The target is a DUF2226 domain-containing protein from Methanobacteriales.

Target sequence: MKKYGLKDIQEEEVDKVLDTYKGGTVSSGDLEKIELTLMNRIKQSVMAVPKIKGTEVMVFLENTRELGGKIKIISEYEGKGLFSRIMGESKVIENLKFQVLDIVEMEIRKSFREYPQIVENFDINIEIVH

Starting minibinder sequence: SEDEEEDKIAEFYERLMALQRKAYRIRRLNPGSIDDETREKIAKVIAALKELKVDIDEEFDEDDDEDLEAIIAIIENFIEDYEEILQ

Predicted structure:
């Protein structure tokens, strides 16, 4: 974990932008910072889910009329335990995918306190691998 | 007895997933600011999650199973998240 303190400072600056966002575009300089901040927050939230042991998060923001874009998440699950044995691997993966989707949308909603409907501007793609 | 224990754990997991999907559906019907009716519906889901945790705690002692620990952690995280939405 390099530059932990620098990431914290950048996140605080971005929070001021996100807390006041009510639609429209953002500066191109803010765009890159928002991408990094969302990527880190989403990764942190998804990694807190039990049975997930690794996550890659990619955020591709669009800034034409309103802020939005695409979010790609690839999460690795542990692949073992009662859930797989009783429900089958396919069902467990489906449930984990839904849990990750819910968490991602909650994180976006929490990040944009004044404009939570921005969640509709994101195309979220989730892949669970093992 | 192990079969009965596993059946109960599976039932608890299914209750959790049903509640999570219900809360998600309610939330997506109101993607913007959540009105009072929606807040009440989410609060009922949170109450059901808390009841689920109580039922699990009554059925099993602490550290009984890694999957139970996972279910409890998921429940606690979702309660925290949904309560934050209701502030």
């Amino acid at each position: 974990m390099k530059k932990y303190g620098l990431k914290d400072i950048q996140e605080e600056e971005v929070d001021k932008v996100l807390d006041t966002y009510k639609g429209g575009t953002v500066s191109s300089g803010d765009l890159e910072k928002i991408e990094l901040t969302l990527m880190n927050r989403i990764k942190q939230s998804v990694m807190a889910v039990p049975k997930i042991k690794g996550t890659e998060v990619m955020v591709f923001l669009e800034n034409t009329r309103e802020l939005g874009g695409k979010i790609k998440i690839i999460s690795e699950y542990e692949g073992k335990g009662l859930f797989s044995r009783i429900m089958g691997e396919s069902k467990v993966i489906e449930n984990l995918k839904f849990q990750v989707l819910d968490i991602v949308e909650m994180e976006i909603r929490k990040s944009f306190r004044e404009y939570p409907q921005i969640v509709e501007n994101f195309d979220i793609n989730i892949e669970i691998v093992h | 007895s192990e079969d009965e224990e596993e059946d109960k754990i599976a039932e608890f997991y299914e209750r959790l997933m049903a509640l999570q999907r219900k809360a998600y559906r309610i939330r997506r019907l109101n993607p913007g600011s959540i009105d009072d009716e929606t807040r009440e519906k989410i609060a009922k889901v949170i109450a059901a999650l808390k009841e689920l945790k109580v039922d699990i705690d009554e059925e099993f002692d602490e550290d009984d199973d890694e999957d139970l620990e996972a279910i409890i952690a998921i429940i606690e995280n979702f309660i925290e998240d949904y309560e934050e939405i209701l502030q």

All structures and binding outcomes here are computed predictions rather than experimental measurements.

## Variant 1: E84S

If I introduce E84S into helix 3 of the binder, does binding go down?

Prediction: No, it holds steady. The binder's Glu84 rests against target Lys110 and forms a salt bridge with it, while the shorter serine hardly reaches that lysine. This charge pair seems dispensable, but removing it gains nothing, so the starting design stays.

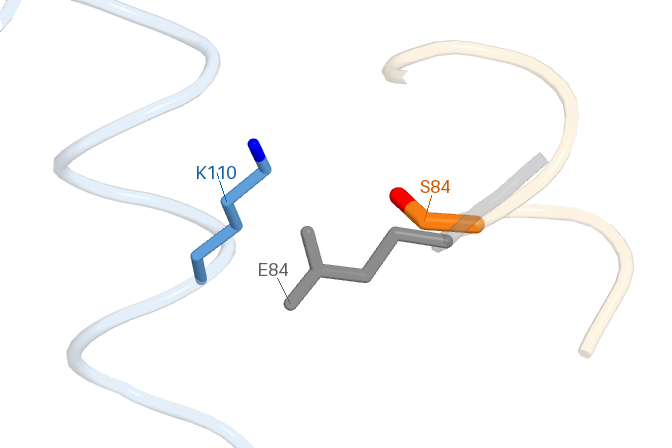
E84S beside target Lys110, with the old side chain in gray, the new one in orange and the target in blue. Throughout, dashed lines are the polar contacts of just the one model drawn; the text follows the consensus of the predictions, so the two can differ.

## Variant 2: R21H/R28F

Is it true, as my colleague thinks, that R21H/R28F in helix 1 binds more poorly than the best design so far?

Prediction: Yes, far more poorly. Originally, binder Arg21 hydrogen-bonds to target Asn95 and lies against Phe98, while binder Arg28 forms a salt bridge with target Glu105. The variant cannot be placed reliably on the target, so its contacts are unknown, and neither replacement can be blamed alone.

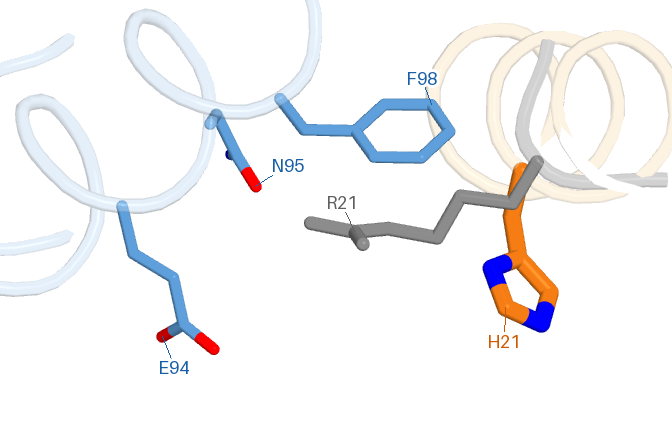
R21H near target Glu94, Asn95 and Phe98, with the variant overlaid on the earlier design's pose.

## Variant 3: R28I/P31I

Does R28I/P31I reduce binding to the target?

Prediction: Yes, it reduces it sharply. Isoleucine at binder position 28 gives up the salt bridge to target Glu105 and finds no lasting partner. In the following loop, Ile31 keeps proline's backbone hydrogen bond to target Arg109 and touches Pro116, Gln117, Val119 and Glu120, but loses the backbone bond to Gln117. Binder Gly32 also loses its bond to target Arg109. The added packing apparently cannot repay these polar losses, though each replacement's share is unknown.

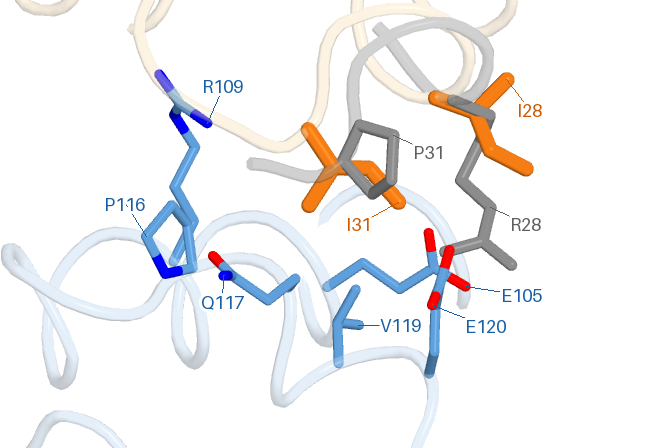
R28I/P31I with target Glu105, Arg109, Pro116, Gln117, Val119 and Glu120.

## Variant 4: Y13L

Does Y13L, in helix 1, weaken or strengthen the binder's association with the target?

Prediction: It weakens it greatly. Binder Tyr13 sits against target Phe83, Met87 and Asn95 and hydrogen-bonds to that asparagine. Leucine retains only the hydrophobic partners, and binder Arg21 loses its own bond to target Asn95. Tyrosine probably suits this spot because its ring covers a nonpolar patch while its hydroxyl reaches a polar neighbour.

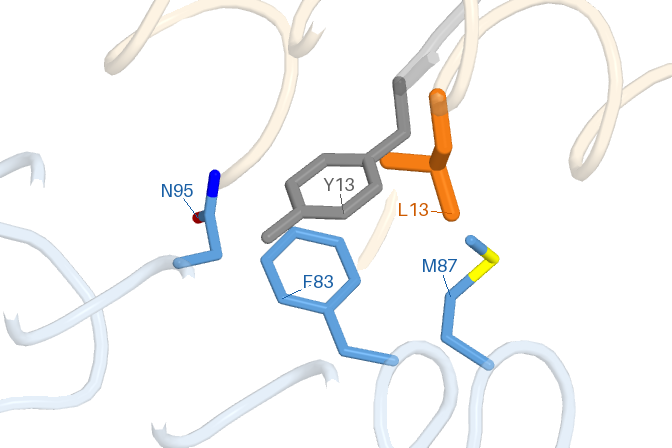
Y13L with target Phe83, Met87 and Asn95.

## Variant 5: S33Y

Is the interaction likely to be reinforced by S33Y, in the binder's loop?

Prediction: No, it is likely left as is. Ser33 only grazes target Pro116, and tyrosine makes no consistent contact. A larger side chain seems to add nothing when it has no surface to settle on.

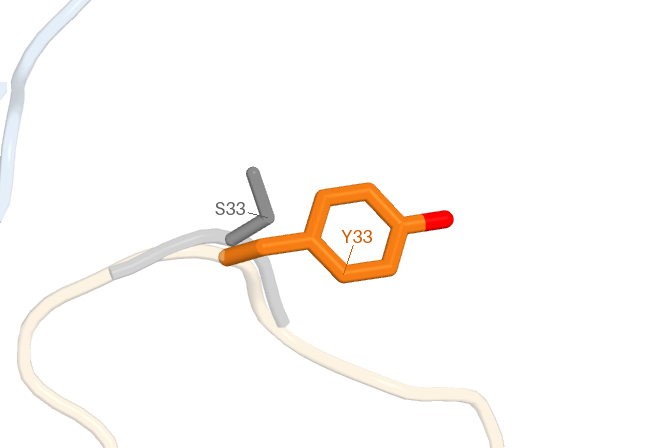
S33Y, with no target residue near enough to be drawn.

## Variant 6: N30D/I34Q

Claim: the loop variant N30D/I34Q is a better binder than the best design so far. Agree or disagree?

Prediction: Disagree; it is about equal. Binder Asn30 hydrogen-bonds through its backbone to target Arg109, which binder Ile34 merely brushes. Neither new residue keeps a steady hold on the target. Binder Tyr82 also loses its hydrogen bond to target Asp102, and binder Glu84 its salt bridge to target Lys110. The contacts do not explain why these losses cost so little.

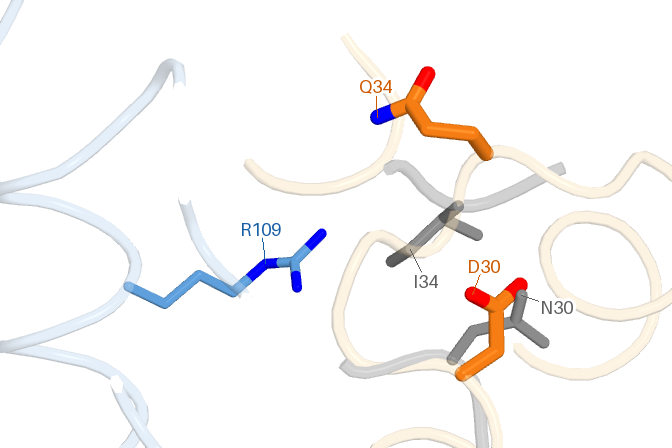
N30D/I34Q beside target Arg109.

## Variant 7: E14L

So if I introduce E14L into helix 1, does binding go down?

Prediction: Yes, it drops. Glutamate and leucine both lean on target Met87, so the more hydrophobic residue wins no new partner. Meanwhile binder Tyr13 loses its hydrogen bond to target Asn95, and binder Tyr24 its packing against target Asp102. The cost may therefore be indirect.

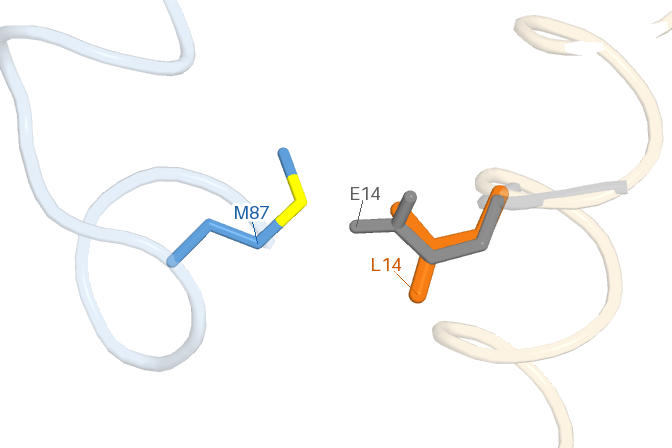
E14L beside target Met87.

## Variant 8: R21W

My colleague expects R21W to bind more poorly than the best design so far. What is your opinion?

Prediction: My colleague's expectation holds, and binding weakens. Tryptophan preserves the binder's contact with target Phe98 but not arginine's hydrogen bond to target Asn95. Either the missing bond or the bulk of the rigid ring could be responsible, and this variant cannot tell them apart.

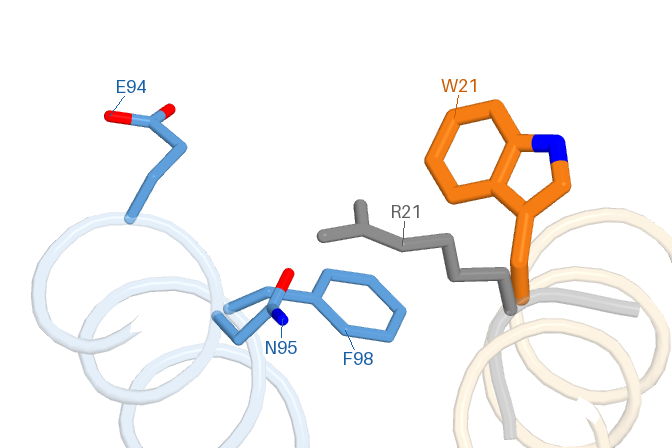
R21W with target Glu94, Asn95 and Phe98.

## Variant 9: R21V/I71L

Does R21V/I71L reduce binding to the target?

Prediction: No, binding holds. Binder Val21 touches target Phe98 without bonding to Asn95, and Leu71 in helix 3 meets target Phe83 as isoleucine does. Binder Ile9, Ala10 and Met17 gain contacts with target Phe83, Met87 and Lys91 respectively, while some other packing is lost. The hydrogen bond from position 21 thus appears dispensable here, which points toward bulk as tryptophan's problem, although I71L or the new packing could be compensating.

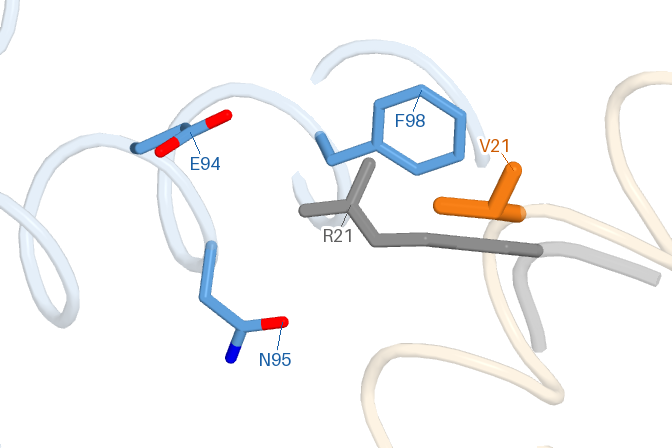
R21V with target Glu94, Asn95 and Phe98.

## Variant 10: M17F

Does M17F, in helix 1, weaken or strengthen the association?

Prediction: It does neither. Binder Met17 lies against target Asn95 and Gln99, whereas phenylalanine lies against Asn95 and Phe98. This looks like an even trade between uncharged, hydrophobic side chains.

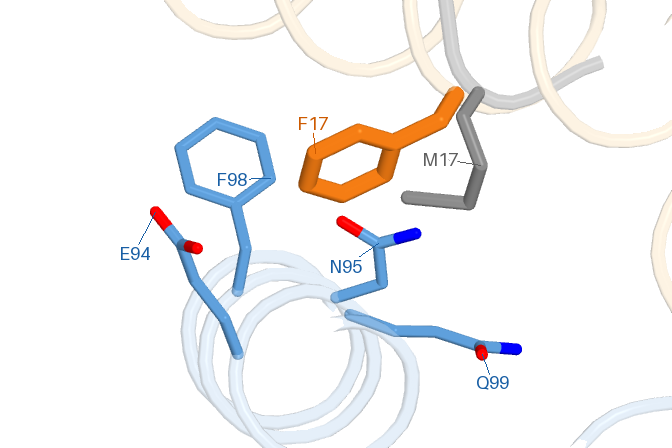
M17F with target Glu94, Asn95, Phe98 and Gln99.

## Variant 11: M17R

Is the interaction likely to be reinforced by M17R at the same position?

Prediction: No, it is likely to be severely undermined. No trustworthy bound arrangement emerges, so arginine's contacts cannot be compared with methionine's packing on target Asn95 and Gln99. Since methionine and phenylalanine both fit, a reasonable inference is that this site tolerates a change of shape more readily than a positive charge.

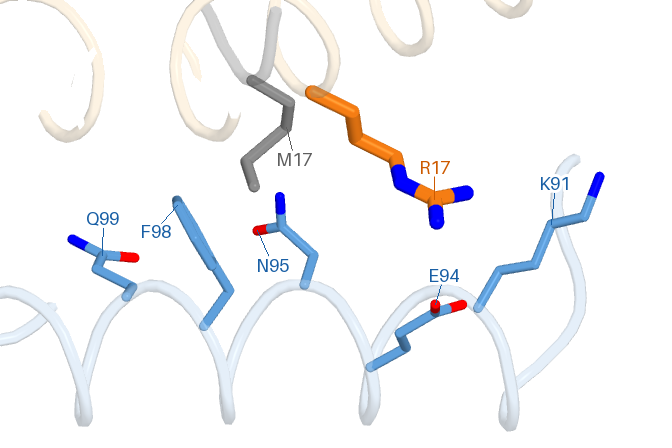
M17R with target Lys91, Glu94, Asn95, Phe98 and Gln99.

## Variant 12: R28H

Claim: R28H binds better than the best design so far. Agree or disagree?

Prediction: Disagree; it binds worse. Histidine, shorter and mostly neutral, scarcely reaches target Glu105, with which binder Arg28 forms a salt bridge. The binder's neighbouring Arg27 loses its bridge to Glu105 too. A long, positive side chain seems to matter here, consistent with the poor predictions for the variants carrying R28F and R28I.

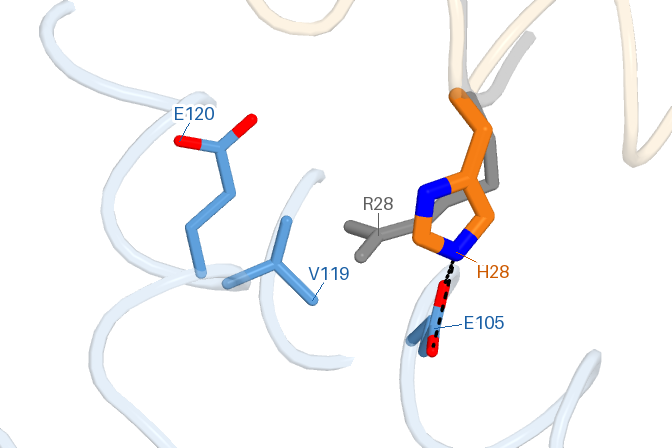
R28H with target Glu105, Val119 and Glu120.

## Variant 13: I34T

If I put I34T into the loop, does binding go down?

Prediction: No, it stays level. Threonine turns a glancing contact with target Arg109 into a hydrogen bond. However, binder Gly32 loses its backbone bond to that arginine, and binder Glu84 lets go of target Lys110. The gain and losses may cancel.

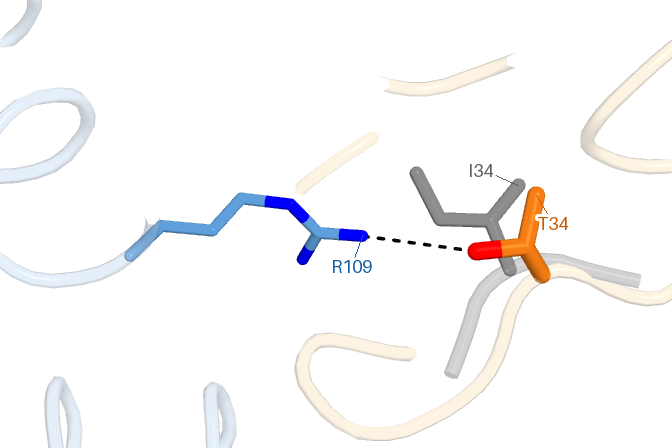
I34T beside target Arg109.

## Variant 14: E6Q

Is it true, as my colleague suspects, that E6Q in helix 1 binds more poorly than the best design so far?

Prediction: No, binding is comparable. Glutamine gives up binder Glu6's salt bridge with target Arg85 but, being similar in size, still rests on target Leu82 and Ile86. The charge appears to contribute little.

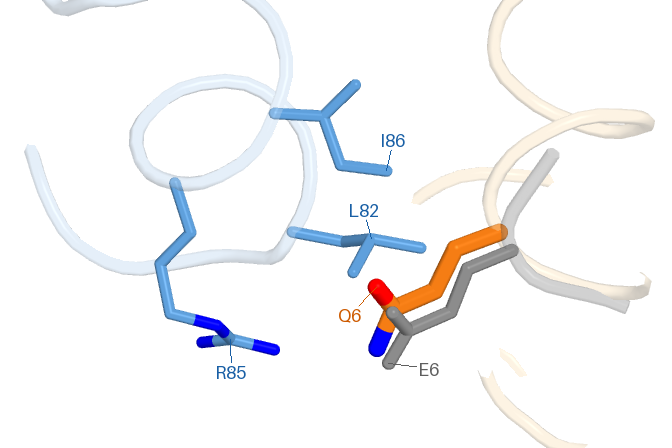
E6Q with target Leu82, Arg85 and Ile86.

## Variant 15: D81Y

Does D81Y, in helix 3, reduce binding to the target?

Prediction: Yes, it reduces it. The binder trades Asp81's salt bridge with target Lys110 for tyrosine packing against target Ile103 and Met106. Binder Phe78 also comes to touch target Gln99, Asp102 and Ile103, while binder Glu84 stops packing against target Lys110. The contacts alone do not settle why this is worse; the large ring may shift how the helix sits.

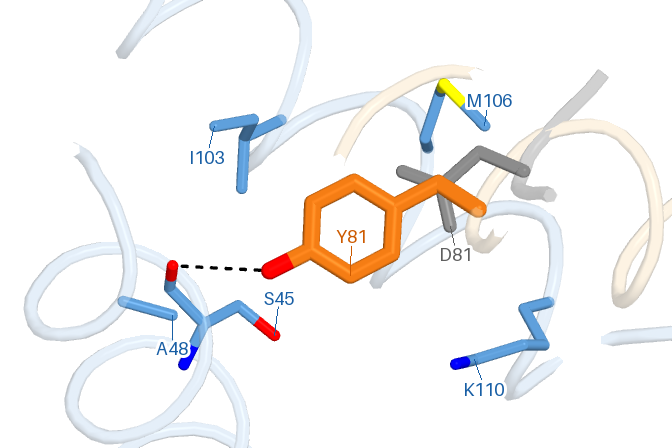
D81Y with target Ser45, Ala48, Ile103, Met106 and Lys110.

## Variant 16: D67A/A70T

Does D67A/A70T, in helix 3, weaken or strengthen the association?

Prediction: It strengthens it greatly. Binder Asp67 forms a salt bridge with target Lys51 and a hydrogen bond to the backbone of target Leu82. Alanine keeps only the packing on target Leu82 and Phe83, but binder Glu66 takes over the polar role, pairing with Lys51 and bonding to the backbone of both Leu82 and Phe83. Binder Thr70 rests on target Lys51 and Phe83, where Ala70 touches target Pro50.

The longer glutamate may serve this site better than aspartate, though neither replacement can take the credit alone. Binder Asp81 loses its bridge to target Lys110 here too, suggesting that this loss does not fully explain D81Y. The variant becomes the best design so far, and both replacements are carried forward.

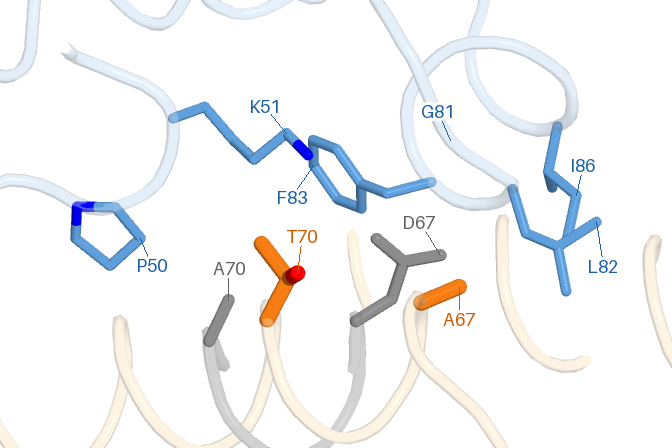
D67A/A70T with target Pro50, Lys51, Gly81, Leu82, Phe83 and Ile86.

## Variant 17: E14R/E66Q

Is this new design's interaction with the target likely to be reinforced by E14R/E66Q?

Prediction: No, it is likely to be badly undermined. In the best design so far, binder Glu14 pairs with target Lys91, and binder Glu66 holds target Lys51 and the backbone of Leu82 and Phe83. Neither Arg14 nor Gln66 maintains a contact. Removing negative charges opposite these lysines is a plausible cause, though the individual effects are not separated. Both glutamates stay.

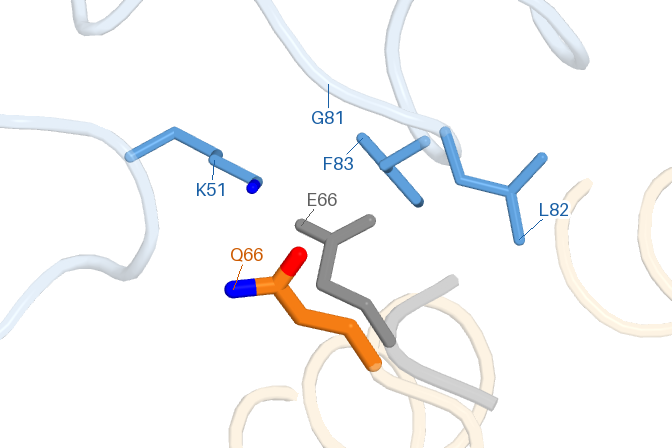
E66Q with target Lys51, Gly81, Leu82 and Phe83.

## Variant 18: A10K

Claim: A10K, in helix 1, binds better than the best design so far. Agree or disagree?

Prediction: Agree, it binds better. Binder Ala10 only just reaches target Ile86 and Met87, whereas lysine lies against both, although binder Ile71 loses its contact with Met87. No new salt bridge appears, so the benefit probably comes from the hydrocarbon stretch of lysine's side chain. A10K is kept.

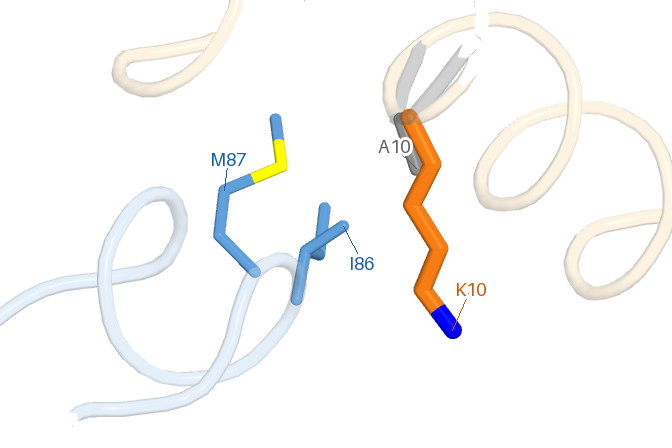
A10K with target Ile86 and Met87.

## What the target wants from a binder

The best design overall is A10K/D67A/A70T, predicted to bind far better than the start and with a confidently modelled interface.

Final sequence: SEDEEEDKIKEFYERLMALQRKAYRIRRLNPGSIDDETREKIAKVIAALKELKVDIDEEFDEDDDEALETIIAIIENFIEDYEEILQ

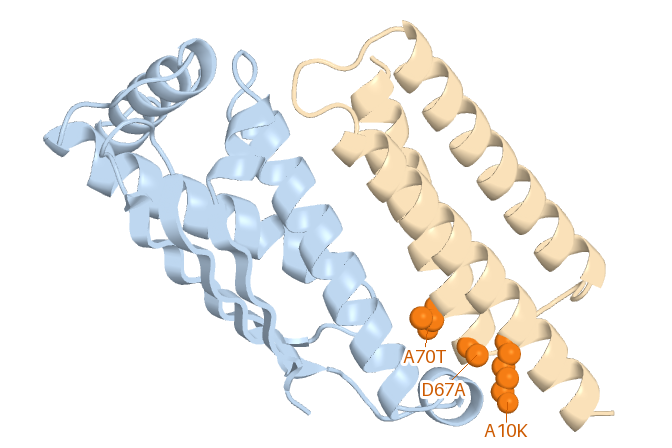
The whole final complex, with the target in pale blue, the binder in pale orange and the A10K/D67A/A70T side chains as orange spheres.

Along binder helix 1, the predictions favor a long side chain such as Lys10 over target Ile86 and Met87, and Tyr13 spanning target Phe83, Met87 and Asn95. They also favor glutamate at binder position 14, methionine or phenylalanine at 17, and arginine at 28 facing target Glu105. Binder Tyr24 and Arg27, never replaced, engage target Asp102 and Glu105, while the backbone of the following loop bonds to target Arg109 and Gln117.

Along helix 3, the predictions favor small Ala67 together with Thr70 against target Phe83, an arrangement in which binder Glu66 reaches target Lys51 and the backbone of Leu82 and Phe83.

Binder positions 6, 30, 33, 34 and 84 accept the replacements tried without predicted gain. The predictions argue against leucine at 13 or 14, arginine at 17, tryptophan at 21, tyrosine at 81, giving up Arg28, or removing the acids at 14 and 66 together. Overall, they favor added packing that leaves the polar links to target Lys51, Asn95 and Glu105 in place.